Designing a minibinder against a bacterial MaoC-like domain-containing protein

The binder covered a patch of this bacterial MaoC-like domain-containing protein made of helix and loop. A short helical stretch offered small hydrophobic side chains beside an aspartate, and the adjoining loop offered exposed backbone, a leucine and several charges.

Target sequence: MTGRVHETGAERGLASLQVGQTIGKSPWVKVNQVDIDIFGAVTRDLEPLHNDPKWCEENSPFGVPIAYGFQTLALLTHLFHKATGSVFSGGYGTNDFPINYGLNRVRLMAPVLAGSAVRGVFRLLSHEERRPGESMIRIETIVEIRGRDKPALVGEWLYLWVSGEGRSAVSRSVRDVD

Starting binder sequence: MSEREQNVIHDVVVELLDYHAVNSGKPKAEQRKRVLEIRAEWAELLKGLTPAGLGVVSRVVNHFMS

The binder was a 66-residue design with three helices. Its N-terminus and first helix lay against target I38, A41, V42 and the R44 to L46 loop, while its third helix met target Q33, V34, D37, I38 and N51 to P53. Every structure and binding verdict here was computed, not measured. At each step, a script mutated the best design so far, the incumbent, which was replaced only if the variant ranked higher. Mutations always refer to the binder.

In step 1, I'd call M1P/R59E a heavy loser for predicted binding. Binder M1 had rested against target L46. Binder R59, on helix 3, had formed a salt bridge with target D37, hydrogen-bonded to the N51 backbone and leaned on Q33 and P53. The variant could not be placed reliably. Glutamate would set a negative charge beside D37, a plausible cause, although the proline may also have mattered.

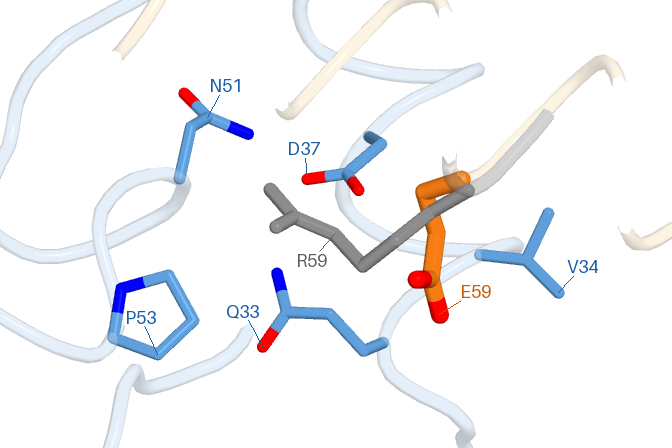
R59E is shown near target Q33, D37, N51 and P53, with the old side chain gray, the new one orange and target residues blue. Here and below, any dashes link polar atoms that lie close in one sampled model; the discussion ignores those that don't recur across predictions.

Step 2 assessed Q6N/M65K, whose predicted binding was stronger than the incumbent's. On helix 1, binder Q6 had touched target L46 and hydrogen-bonded to the D45 and L46 backbone. The shorter asparagine kept the L46 bond and settled against R44, while binder H10 gained contact with target A41. Position 65 had no lasting target contact before or after. A snugger fit to the loop may explain the gain, though neither mutation was tested alone. Both were carried forward.

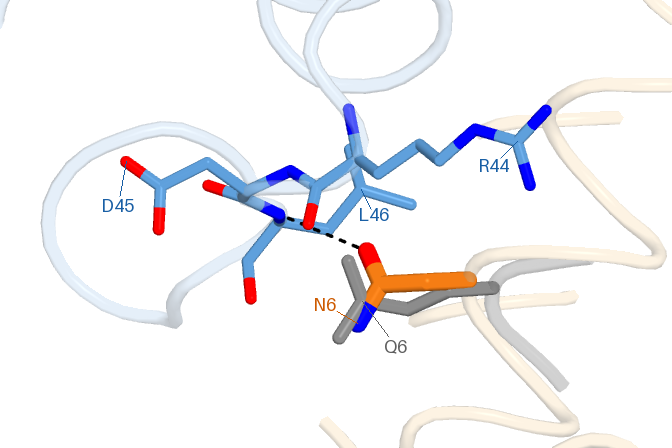
Q6N is shown beside target R44, D45 and L46.

Benchmarked against this incumbent, N7D/V60Y ranked far lower for predicted binding in step 3. Binder N7 had hydrogen-bonded to target R44, and binder V60 had touched target I38. No trustworthy complex emerged. Aspartate could in principle pair with arginine, so the bulky tyrosine was a reasonable suspect, but the two effects could not be separated.

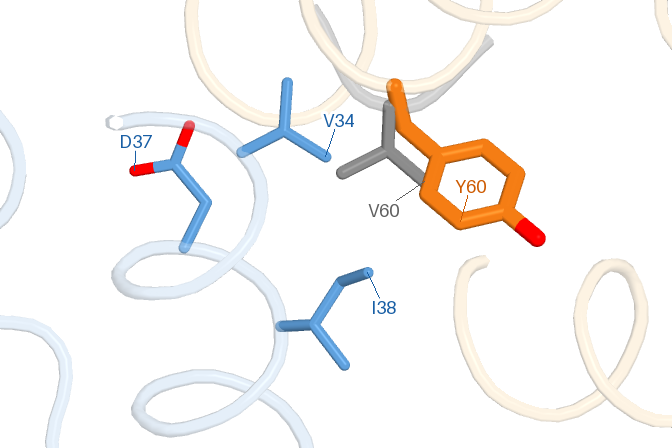
V60Y is shown near target V34, D37 and I38.

For step 4, I'd call A52N/V56Y a loser by a wide predicted margin. Binder A52 had sat against target D52, and binder V56 against target D37 and L46. The model found no dependable arrangement for the variant. Both side chains grew, which may have crowded helix 3 off the surface.

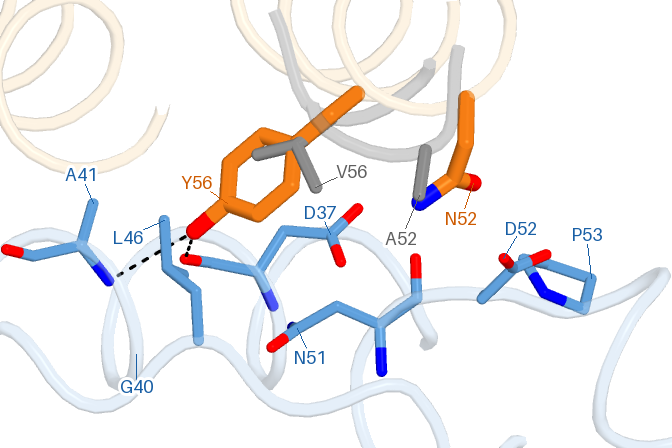
V56Y and A52N are shown with target D37, A41, L46, N51, D52 and P53.

Step 5 examined V12F/D18A, and its computed binding was stronger than the incumbent's. Neither helix 1 position held a steady target contact before or after, and binder V60 lost touch with target I38, so the contacts did not explain the gain. Alanine favors helices more than aspartate does, which might have steadied the binder. Both mutations joined the incumbent.

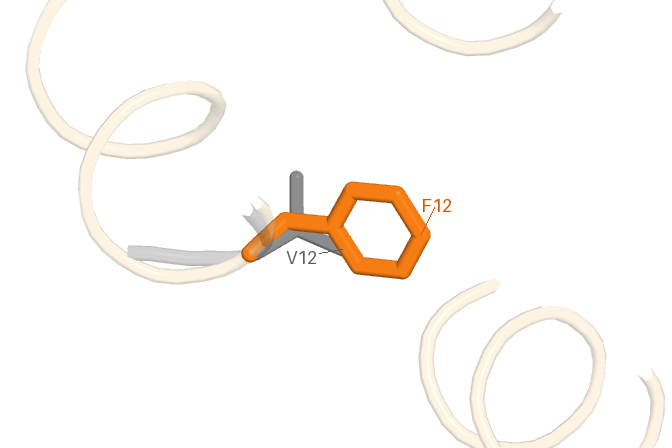
V12F is shown, with no target residue close enough to draw.

Set against that design in step 6, I9T/R59V ranked far lower for predicted binding. Threonine kept the contact that binder I9 had made with target L46. Valine at 59 touched only target V34, giving up the D37 salt bridge and the arginine's other interactions. Binder M1 and V56 picked up target P48 and N51, and a backbone bond that binder N6 made to target D45 in the incumbent shifted to R44. These small additions apparently could not replace a long, charged side chain.

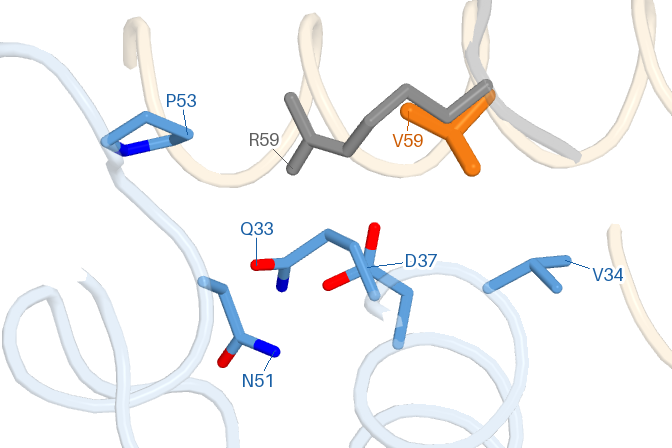
R59V is shown with target Q33, V34, D37, N51 and P53.

In step 7, I'd call I9M/R59N another heavy loser in the prediction. Methionine still lay against target L46, and binder N6 made the same backbone switch. Asparagine at 59 hydrogen-bonded to target D37 but did not reach Q33, N51 or P53. A short neutral amide seemed a poor substitute for arginine's charge and length.

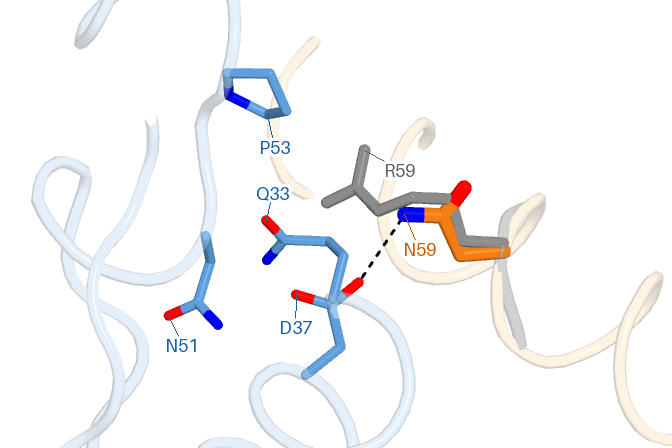
R59N is shown with target Q33, D37, N51 and P53.

Step 8 assessed I9M/V56A, whose modeled binding was weaker than the incumbent's. Binder M9 touched target A41 as well as L46, while binder H10 lost A41 and N6 again traded D45 for R44. Alanine at 56 still met target D37, though with less surface to bury. Either mutation could have caused the decline. Since I9M also appeared in step 7, the larger loss there pointed toward R59N.

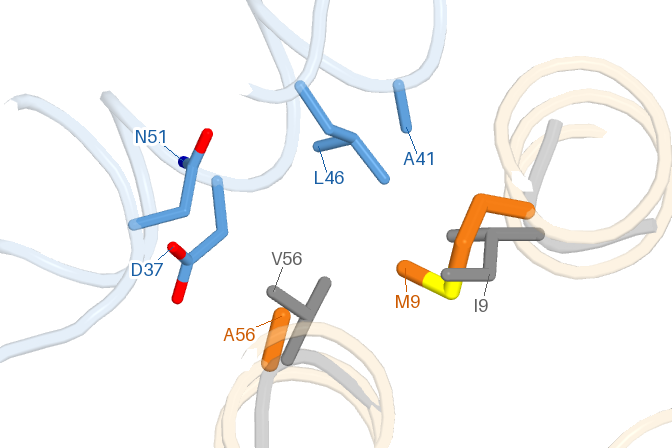
I9M and V56A are shown with target D37, A41, L46 and N51.

Compared with the incumbent, M1L/V56F ranked far lower for predicted binding in step 9. Binder M1 had touched target L46 and binder V56 had touched target D37, but the variant's position on the target was uncertain. Leucine is a mild replacement for methionine, and this result echoed step 4, suggesting too little room for an aromatic ring at 56.

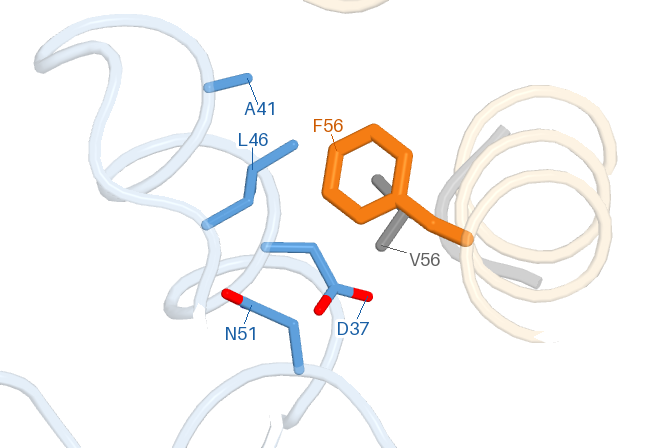
V56F is shown with target D37, A41, L46 and N51.

For step 10, I'd call N6R/R59N a loser, with a large predicted drop. The mutations replaced both the amide that bonded to the target's loop backbone and the arginine that paired with target D37. No credible binding arrangement remained. R59N had still allowed one in step 7, so arginine at 6, close to target R44, may have added repulsion or crowding.

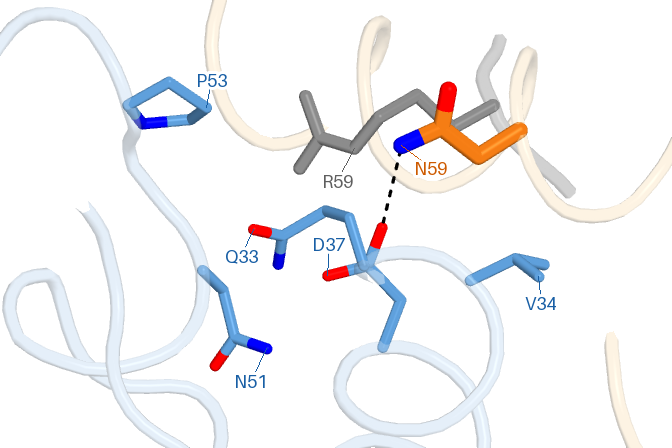
R59N is shown near target Q33, V34, D37, N51 and P53.

Step 11 looked at N7Q/H10L, and its expected binding was much weaker than the incumbent's. Where binder N7 had hydrogen-bonded to target R44, the longer glutamine only grazed it. Leucine at 10 kept the histidine's contacts with target V42 and R44 but lost A41. Binder N6 also lost its R44 contact and its D45 backbone bond. With R59 left unchanged, the result suggested that helix 1's fit around target R44 mattered in its own right.

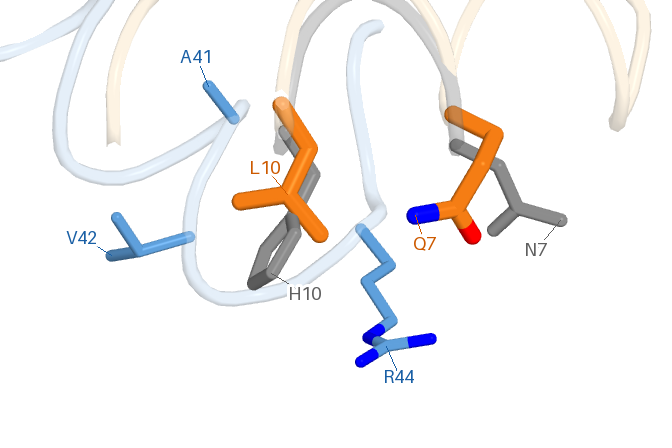
H10L and N7Q are shown with target A41, V42 and R44.

Benchmarked against the incumbent in step 12, A52R/R59N ranked far lower for predicted binding. Arginine at binder position 52 reached target E47 and P48 as well as D52, but formed no salt bridge with either acid. Binder N59 again offered just a hydrogen bond to target D37, and binder N6 lost its D45 bond. An arginine elsewhere on the helix did not appear to make up for the one removed.

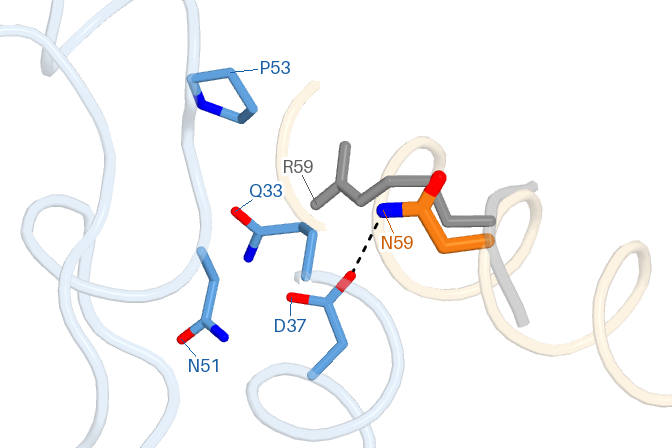
R59N is shown beside target Q33, D37, N51 and P53.

In step 13, I'd call R59E/H63A a heavy loser for computed binding. Binder H63 had covered target V34, which alanine would struggle to reach, and glutamate again replaced the partner of target D37. The complex could not be modeled with confidence. As R59E had accompanied the same result in step 1, little could be learned about H63 itself.

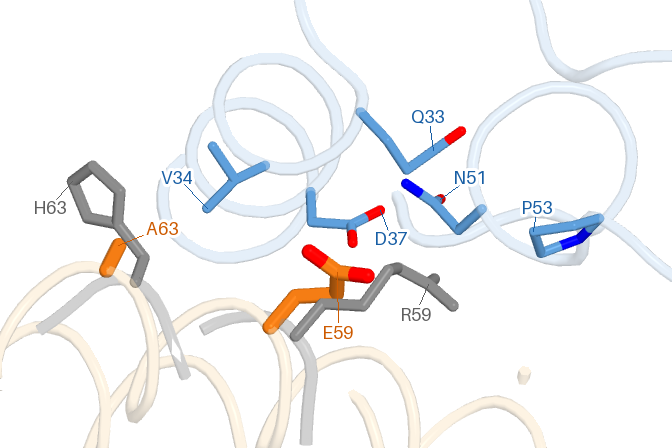
R59E and H63A are shown with target Q33, V34, D37, N51 and P53.

Step 14 assessed N7R/R59E, whose predicted binding was far weaker than the incumbent's. Binder N7's hydrogen bond to target R44 and binder R59's salt bridge to target D37 had both been favorable pairings. The mutations would put like charges together at each site, a likely reason that no reliable placement was found.

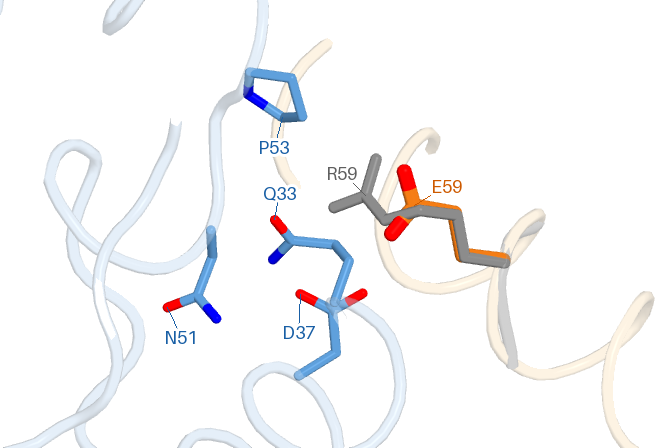
R59E is shown near target Q33, D37, N51 and P53, with the variant laid onto the earlier design's pose.

Against the incumbent, E5A/W42H ranked higher for predicted binding in step 15. Neither binder position 5, on helix 1, nor 42, on helix 2, made a persistent target contact in either form. Binder N6 moved a backbone hydrogen bond from target D45 to R44, but losing variants had done that too, so the contacts left the gain unexplained. Both mutations were carried forward.

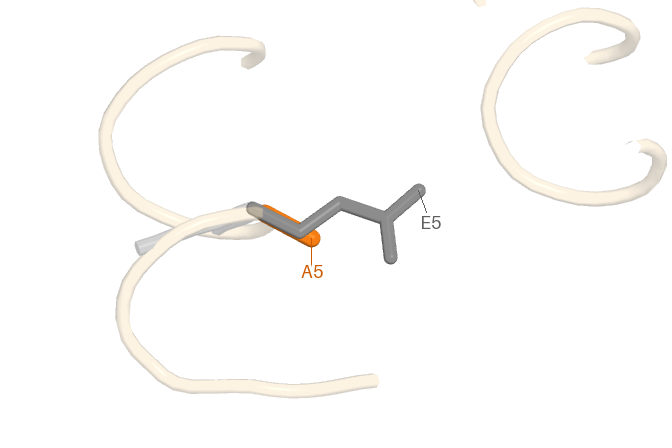
E5A is shown, with no target residue near enough to draw.

For step 16, I'd call N6Q/F64Y a loser for predicted binding. Binder N6 had bonded to the backbone of target R44 and L46, whereas glutamine bonded to D45 and L46 and lay along that stretch of loop. Binder M1 lost its backbone-to-backbone hydrogen bond with target L46. Tyrosine kept binder F64's contact with target I38. Together with step 2, this suggested that the shorter amide suited the loop better, although the new hydroxyl at 64 could have contributed.

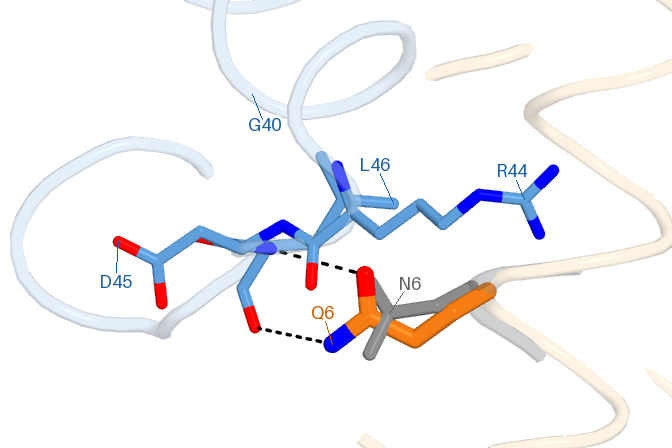
N6Q is shown with target G40, R44, D45 and L46.

The best design was therefore the incumbent from step 15, carrying E5A/Q6N/V12F/D18A/W42H/M65K. Its predicted binding was far better than the starting design's, and its interface was modeled with confidence.

Final binder sequence: MSERANNVIHDFVVELLAYHAVNSGKPKAEQRKRVLEIRAEHAELLKGLTPAGLGVVSRVVNHFKS

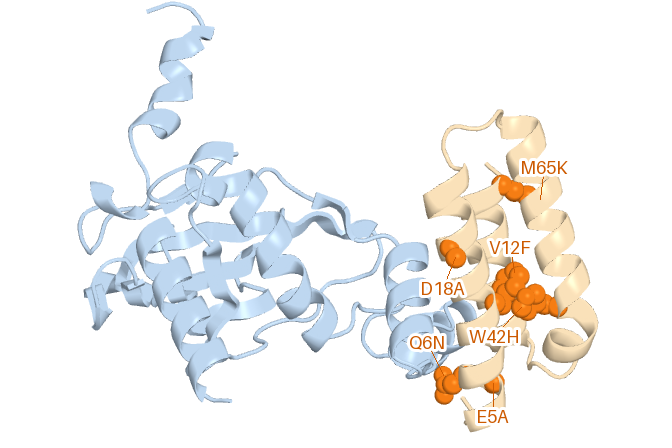
The whole final complex is shown with the target pale blue, the binder pale orange and the side chains that differ from the start as orange spheres.

Because mutations came in pairs, the preferences at single positions remained inferences. On helix 3, the predictions favored a long, positive arginine at binder position 59, pairing with target D37 and reaching the N51 backbone. Every variant with glutamate, valine or asparagine there fared far worse. Nearby, they favored compact side chains, alanine at 52 and valine at 56 and 60, with binder H63 and F64 covering target V34 and I38.

On helix 1, the predictions favored short amides at binder positions 6 and 7, bonding to the target's loop backbone and R44, and histidine at 10 against target A41, V42 and R44. Hydrophobic binder M1, I9 and V13 covered target L46, I38 and A41. Mutations away from the interface appeared in every predicted gain and were worth exploring. The features to avoid were aromatic bulk at binder positions 56 and 60, like charges facing target D37 or R44, and above all the loss of binder R59.